# Mutating an antibody Fv against a plant TFIIB-like domain

The target was a transcription factor TFIIB cyclin-like domain-containing protein from flowering plants (Mesangiospermae), possibly a single domain of it. Its site combined helical surfaces with adjoining loops.

Target sequence: MFVWNKSITPCRRSTISVAAAVIYIISQLSDERKLLKDISLATGVAEGTIRNSYKYLYPYVSRLIPSWYAKEEDLKNLSSP

Starting Fv: VH: EVQLQQSGPELVQPGASVKISCKTSGYAFIGFAFHWVKQSHGKSLEWIGGILHVIDATSYKQSFKDKATLTVDKSSSTAYMELNSLTSEDSAVYYCATLNFLYWGQGTLVTVSA VL: DILLTQSPAILSVSPGERVSFSCRASQSVRNNLHWFQQRINGSPRLLIEYASKSLSGIPSRFSGSGSGTDFTLTINSVESEDIADYYCQQSGSKTVTFGSGTKLEIK

Structure prediction before any mutation:
């Protein structure tokens, strides 16, 4: 779990579900968008779990996604959780 | 709080290589992307490159593409930068940073002796 | 790469004075311009992001303004602890660049 502020460190999120959600974010920013189903199959993380982790990470995407990978303007194209 | 602990200072000969480590603490791990920055004596900050290891993506400033290699060891939550073929112009303090420069390591002084 | 030009190279002011740091980008970065403080022997510290958003824990005397190509960091009443180098950094392109820096000296 990402920890730059104590209030955002819930102990309930597994490392792999957070990673799968980050991959989902990255997929949405790429030219080859992957369905949530495809990411679920590749990572072994259930779609619902990825969606919940995505919802939790969504307010922090400008920290998680490096500026050299995606511009701030492109982050507006992410699906609402 | 995220802390980035870098390896200690290096004194090396020209032509050698050096590998600088940047270990993260707390929950900092697999999902973080890293930046590396060079600061030569005389104070310019210069971005070297970054790594987003969850998808094996790297980006380098053109002038560093043949100089630096960025890697991550997931099991130890440690980012690495290797600098090859060192010259006196590579003498500098090198920083790692994460979360788009919100957290910085303490810096690693590399001195390349003549 | 987007070139960031900071001026002046050195600012020398008295405690309590208002001081402004200039950063000019070679092309528009919209609001993707960030400011850092670096004290002697310290690591850079993010002060202001996205031109004008202050980070938690940054004293209110620091503020940022500007958009496009011209940006300003302001300290409205300089304190002795503000002795440092100040850098701008842009994220408006897929390459990262820092400005040349401005050194703040207190008389």
């Amino acid at each position: 779990m990402f920890v730059w502020n104590k209030s955002i460190t819930p102990c309930r999120r597994s490392t792999i579900s957070v990673a799968a959600a980050v991959i989902y974010i990255i997929s949405q920013l790429s030219d080859e968008r992957k369905l949530l189903k495809d990411i679920s199959l590749a990572t072994g993380v259930a779609e619902g779990t990825i969606r919940n982790s995505y919802k939790y990470l969504y307010p922090y995407v400008s920290r998680l996604i490096p500026s050299w990978y995606a511009k701030e303007e492109d982050l507006k194209n992410l699906s609402s959780p | 709080e995220v802390q980035l602990q870098q390896s200690g200072p290096e004194l090396v000969q020209p032509g050698a290589s050096v590998k600088i480590s940047c270990k993260t603490s707390g929950y900092a791990f697999i999902g973080f992307a890293f930046h590396w920055v060079k600061q030569s004596h005389g104070k310019s900050l210069e971005w070297i490159g970054g790594i987003l290891h969850v998808i094996d993506a790297t980006s380098y400033k053109q002038s560093f593409k043949d100089k630096a290699t960025l890697t991550v060891d997931k099991s130890s939550s440690t980012a690495y930068m290797e600098l090859n073929s060192l010259t006196s112009e590579d003498s500098a303090v090198y920083y790692c940073a994460t979360l788009n420069f919100l957290y910085w390591g303490q810096g690693t002084l590399v001195t390349v002796s003549a | 790469d987007i070139l960031l030009t900071q001026s002046p190279a050195i600012l020398s002011v008295s405690p309590g004075e208002r001081v402004s740091f200039s950063c000019r980008a070679s092309q528009s970065v919209r609001n993707n311009l960030h400011w850092f403080q670096q004290r002697i022997n310290g690591s850079p510290r993010l002060l202001i992001e996205y031109a004008s958003k202050s980070l938690s824990g940054i004293p209110s005397r620091f503020s940022g303004s500007g958009s496009g190509t011209d940006f300003t960091l302001t300290i409205n009443s300089v304190e002795s602890e503000d002795i440092a180098d100040y850098y701008c950094q842009q994220s408006g392109s897929k390459t990262v660049t820092f400005g040349s820096g401005t050194k703040l000296e207190i008389k």

All structures and binding effects were computed, and none was measured experimentally. Numbering ran sequentially along each chain, without an antibody numbering scheme. Binder residues are labelled VH or VL, and unlabelled residues belong to the target. Each mutant was compared with the parent sequence, the best design up to that point.

## The Trp68 loop and the helical face

The computation for VH Ile51Leu with VL Lys94Ile gave unaltered binding, and the parent sequence stayed. VH residue 51 only grazed Trp68 in either form. VL Lys94 had rested against that ring, whereas the shorter isoleucine hardly reached it, so this contact appeared dispensable.

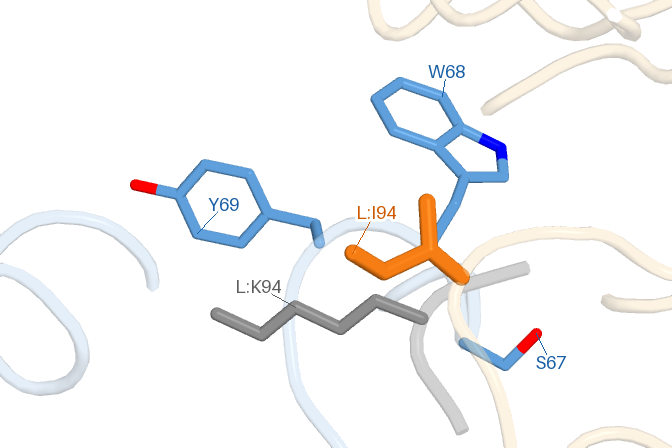
VL Lys94Ile beside target Ser67, Trp68 and Tyr69, with the old side chain gray, the new one orange and target residues blue. Only one of the repeated predictions is pictured each time, with dashes for its possible hydrogen bonds; the discussion ignores those that don't recur across predictions.

The mutant combining VH Tyr27Asn and VH Leu52Asn showed a large predicted loss of affinity and was discarded. VH Tyr27 had lain against Met1, Val3 and Thr9, and VH Leu52 against Ile26, Pro66, Trp68 and Tyr69. The mutant could not be placed reliably on the target. Small polar amides probably suited these largely nonpolar surfaces poorly, although either mutation could have been responsible.

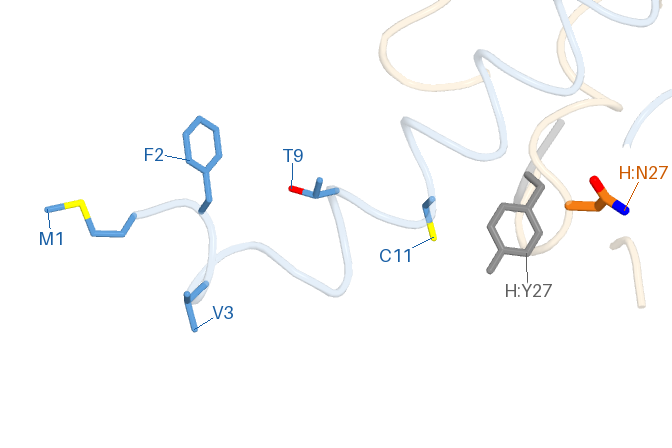
VH Tyr27Asn with target Met1, Phe2, Val3, Thr9 and Cys11.

In the VH Val54Tyr, VL Leu55Ser mutant, modelled binding was about as strong as in the parent sequence, which was retained. The tyrosine settled onto Val22 and Ile26, which valine had merely brushed, while the serine gave up a marginal contact with Arg63. The added packing brought no net benefit.

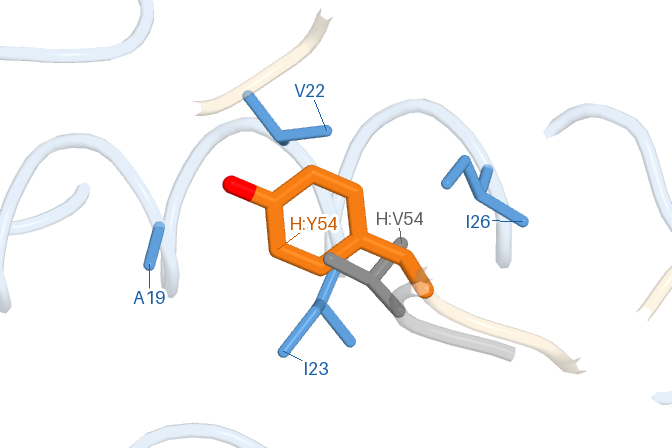
VH Val54Tyr with target Ala19, Val22, Ile23 and Ile26.

VH Ala28Phe with VH Leu52Met was predicted to help binding, and both entered the parent sequence. VH Met52 kept the leucine's partners, Ile26, Pro66, Trp68 and Tyr69, and its flexible chain may have fitted them more comfortably. VH Phe28, like the alanine, made no persistent contact in this model. Elsewhere, VH Val2 and VH Phe32 reached Trp4, and VH Leu102 reached Phe2. The contacts did not reveal which mutation mattered.

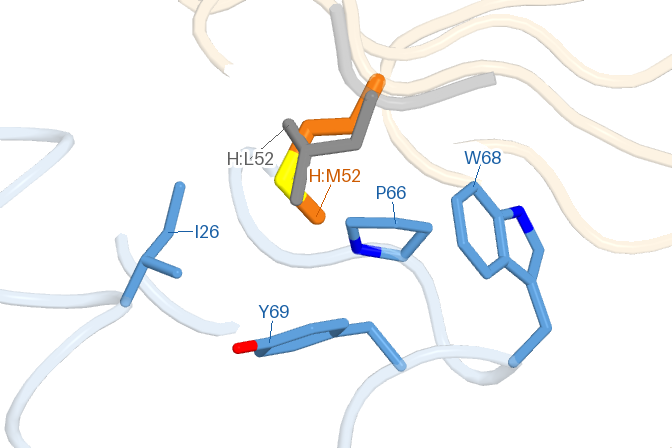
VH Leu52Met with target Ile26, Pro66, Trp68 and Tyr69.

Following VL Ser91Ala and VL Lys94Tyr, the Fv was expected to bind more weakly, and neither was kept. VL residue 91 remained at the fringe of Ser67. The tyrosine extended the lysine's coverage of Trp68 and Tyr69 to Ala70 and Lys71, but contacts with Met1 and Phe2 disappeared elsewhere. A broader local footprint thus did not ensure a better complex.

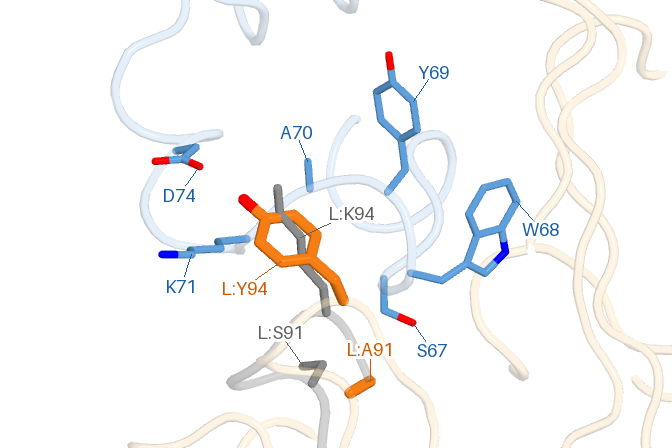
VL Lys94Tyr and VL Ser91Ala with target Ser67, Trp68, Tyr69, Ala70, Lys71 and Asp74.

## CDR-H1 and the surrounding loops

Binding computed for VH Gly31Ile with VH Phe32Tyr was tighter, and this mutant became the parent sequence. Glycine, having no side chain, had scarcely met Val22 and Leu64. Isoleucine packed against both, and against Trp4 and Val18. VH Tyr32 retained the phenylalanine's contact with Trp4, and VH Phe28 gained Arg13 and Thr15. Filling a hydrophobic gap was the likeliest explanation, though the isoleucine was never tested alone.

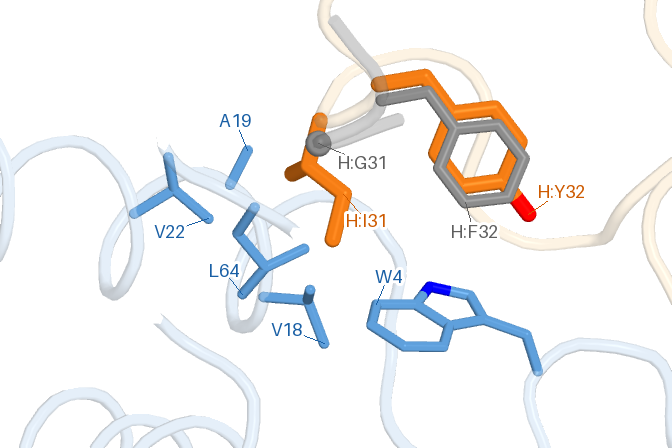
VH Gly31Ile and VH Phe32Tyr with target Trp4, Val18, Ala19, Val22 and Leu64.

The VH Tyr32Val, VH Gly50Trp mutant roughly matched the parent sequence in predicted affinity and did not replace it. The valine kept Trp4 and added Leu64, while the tryptophan lay on Pro66, the glycine having only skirted Trp68. The Fv shifted, forming a backbone hydrogen bond between VH Ala33 and Leu64 but separating VH Phe28 from Arg13, Thr15 and Val18. Gains and losses seemingly cancelled.

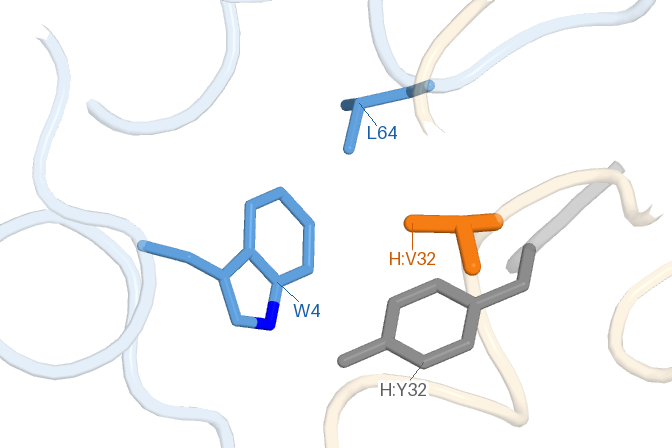
VH Tyr32Val with target Trp4 and Leu64.

In the mutant carrying VH Phe34Ile and VL Asn32Arg, the modelled association was weaker than in the parent sequence, so both were dropped. The arginine formed a salt bridge with Glu72, which the asparagine had hardly touched, and VH residue 34 lost its faint contact with Trp68. Meanwhile, VH Asn100 lost its packing on Pro66 and its hydrogen bond to the Ser67 backbone. The new charge pair apparently could not offset such disturbances.

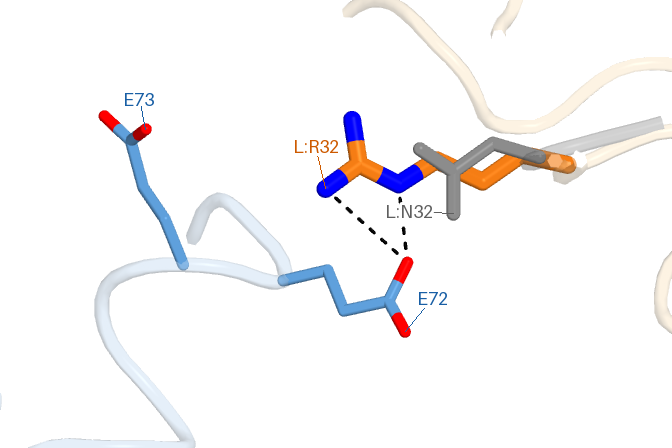
VL Asn32Arg with target Glu72 and Glu73.

VH Phe28Met with VH Gly50Ser was predicted to hinder binding, and the parent sequence stood. The phenylalanine had spanned Trp4, Arg13, Thr15 and Val18, whereas methionine held only Val18. The serine moved against Trp68 as VH Trp47 lost contact with it. Either the missing aromatic surface or crowding near Trp68 could have accounted for the decline.

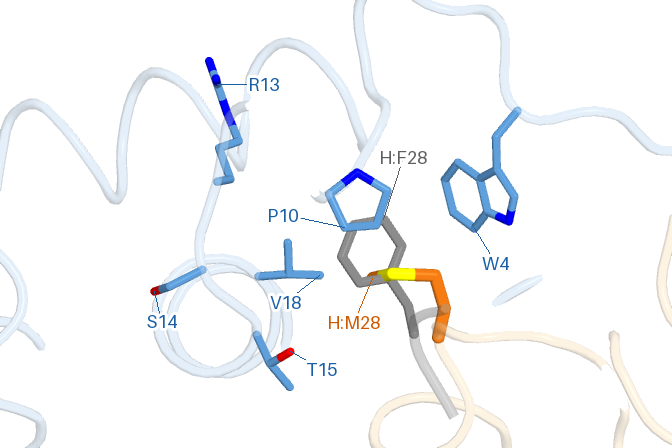
VH Phe28Met with target Trp4, Pro10, Arg13, Ser14, Thr15 and Val18.

## CDR-H3 and the hydrophobic patch

After VH Gly50Ser and VH Asn100Tyr, the Fv was expected to bind much more weakly, and the pair was rejected. The asparagine had hydrogen-bonded to the backbone of Ser62, Ile65 and Ser67. Tyrosine kept the packing on Pro66 and bonded to Ser67, but lost those backbone bonds, suggesting that a bulky ring was a poor substitute for an amide. The serine again met Trp68 while VH Trp47 lost it, so it may have shared the blame.

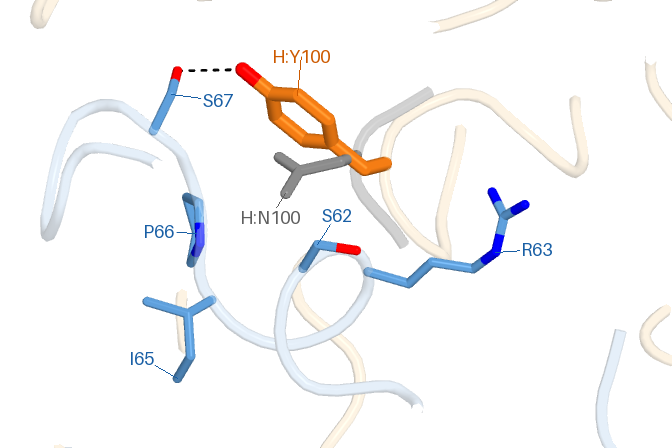
VH Asn100Tyr with target Ser62, Arg63, Ile65, Pro66 and Ser67.

The computation for VH Val54Leu with VH Asn100Gln gave tighter binding, and both were carried forward. Leucine added Val22 to the valine's contact with Ile23. Glutamine relinquished the Ser62 and Ile65 backbone bonds but kept the one to Ser67, bonded further to that serine, and packed against Arg63 and Pro66. VL Ser91 also gained a hydrogen bond to Glu72. Both mutations lengthened a side chain while preserving its chemistry, and either could have supplied the gain.

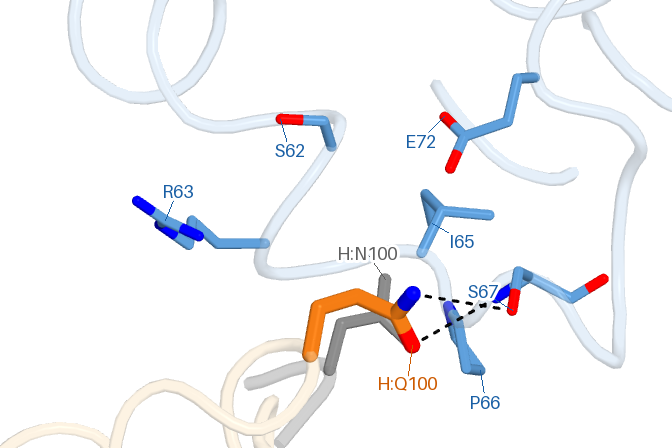
VH Asn100Gln with target Ser62, Arg63, Ile65, Pro66, Ser67 and Glu72.

The VH Phe34Met, VH Ile55Pro mutant lost predicted affinity and was set aside. Proline preserved the isoleucine's contacts with Ile26 and Tyr69, and methionine lost the phenylalanine's slight touch on Trp68. Farther away, VH Leu99 left Arg63 and VH Gln100 lost a hydrogen bond to Ser67. Proline may have strained CDR-H2. Alternatively, since both mutants lacking VH Phe34 fared worse, that ring may have supported the binding loops from within.

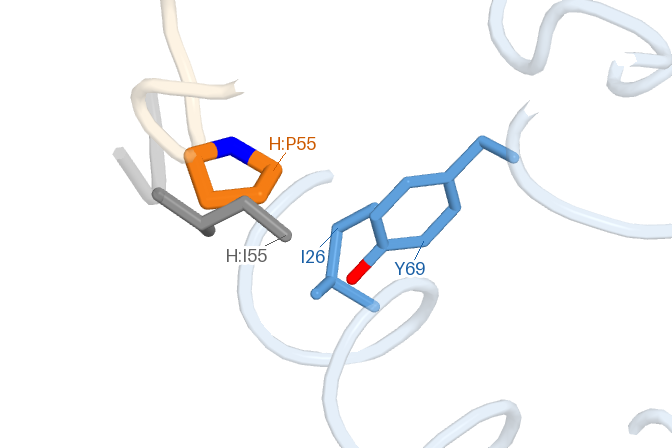
VH Ile55Pro with target Ile26 and Tyr69.

In the VH Ile30Leu, VH Leu99Thr mutant, modelled binding was far weaker than in the parent sequence, which was kept. VH Leu30 added Ala19 to the isoleucine's contact with Thr15. VH Thr99 touched Leu64, Ile65 and Pro66 as well as Arg63, the leucine's partner. However, VH Phe28 came away from Thr15 and Val18, and VH Ile31 from Ala19. Displacement of CDR-H1 or burial of the threonine hydroxyl might have contributed, but the contacts did not explain so large a loss.

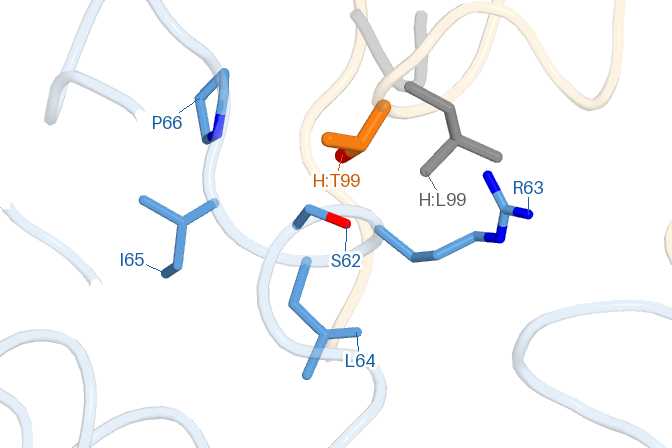
VH Leu99Thr with target Ser62, Arg63, Leu64, Ile65 and Pro66.

## CDR-H2 and the VL edge

VH Met52Phe with VL Leu55Asp was essentially binding-neutral in the prediction and was not adopted. Phenylalanine retained Pro66 and Trp68, exchanging Ile26 and Tyr69 for Ile65, which suggested that this patch accepted several hydrophobic shapes. The aspartate, like the leucine, stayed at the margin of Arg63 and formed no salt bridge.

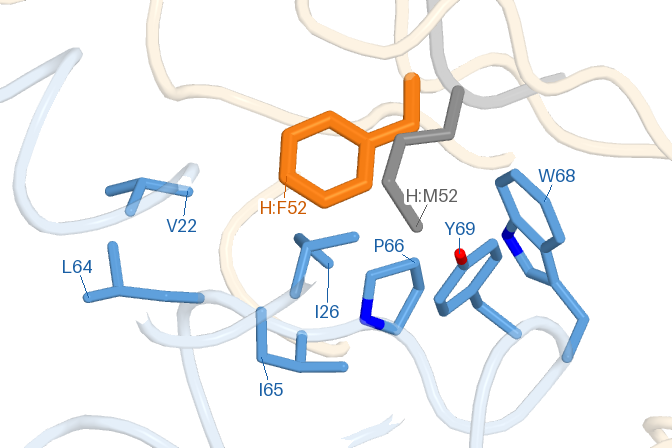
VH Met52Phe with target Val22, Ile26, Leu64, Ile65, Pro66, Trp68 and Tyr69.

Following VL Tyr50Met and VL Ser93Thr, the Fv was expected to bind about as strongly as before, leaving the parent sequence unchanged. Methionine still lay against Glu72 but lacked the tyrosine's hydrogen bond, and VL Ser91 also lost its hold on that glutamate. VL residue 93 remained barely in reach of Ser67. These hydrogen bonds, perhaps in competition with water, seemed to contribute little.

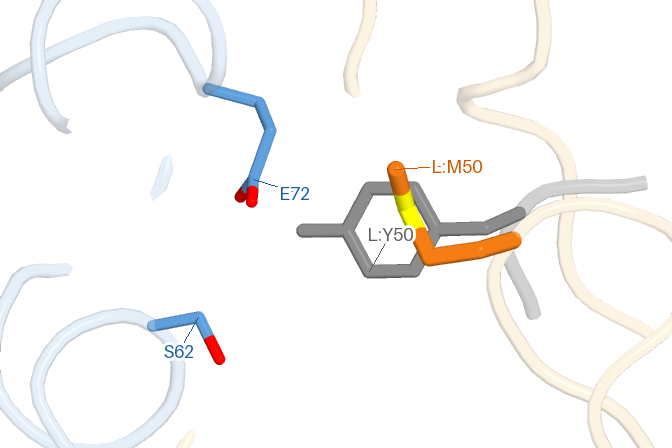
VL Tyr50Met with target Ser62 and Glu72.

## What the target wanted from a binder

The best design carried VH Ala28Phe, Gly31Ile, Phe32Tyr, Leu52Met, Val54Leu and Asn100Gln, with VL unchanged. Its interface was modelled with confidence, and its predicted binding far exceeded that of the starting Fv.

Best design: VH: EVQLQQSGPELVQPGASVKISCKTSGYFFIIYAFHWVKQSHGKSLEWIGGIMHLIDATSYKQSFKDKATLTVDKSSSTAYMELNSLTSEDSAVYYCATLQFLYWGQGTLVTVSA VL: DILLTQSPAILSVSPGERVSFSCRASQSVRNNLHWFQQRINGSPRLLIEYASKSLSGIPSRFSGSGSGTDFTLTINSVESEDIADYYCQQSGSKTVTFGSGTKLEIK

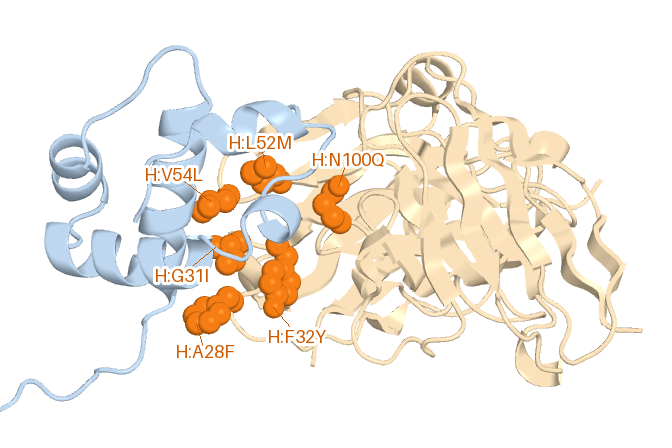
The final complex, with the target pale blue, the binder pale orange and side chains that differ from the start as orange spheres.

The predictions favored hydrophobic coverage of the target's helical face: an aromatic ring at VH 28 over Thr15 and Val18, and aliphatic side chains at VH 30, 31 and 54 across Thr15, Val18, Ala19, Val22, Ile23 and Leu64. Beside these, they favored nonpolar residues at VH 52 and 55 against the patch formed by Ile26, Pro66, Trp68 and Tyr69, with VH Trp47 flanking Trp68.

At the Ser67 loop, the models preferred an amide at VH 100 that could reach the backbone, with VH Leu99 against Arg63. Salt bridges from VL Glu49 to Arg63 and from VL Arg30 to Glu73 bordered the interface, although neither VL residue was mutated. VL 50 and 55 appeared tolerant.

The predictions disfavored mutants with asparagine at VH 27 and 52, serine at VH 50, proline at VH 55, threonine at VH 99, tyrosine at VH 100, or a replacement for VH Phe34. Because mutations came in pairs, each warning was provisional. Extra contacts at one position, even a salt bridge, repeatedly failed to help when established contacts were lost elsewhere.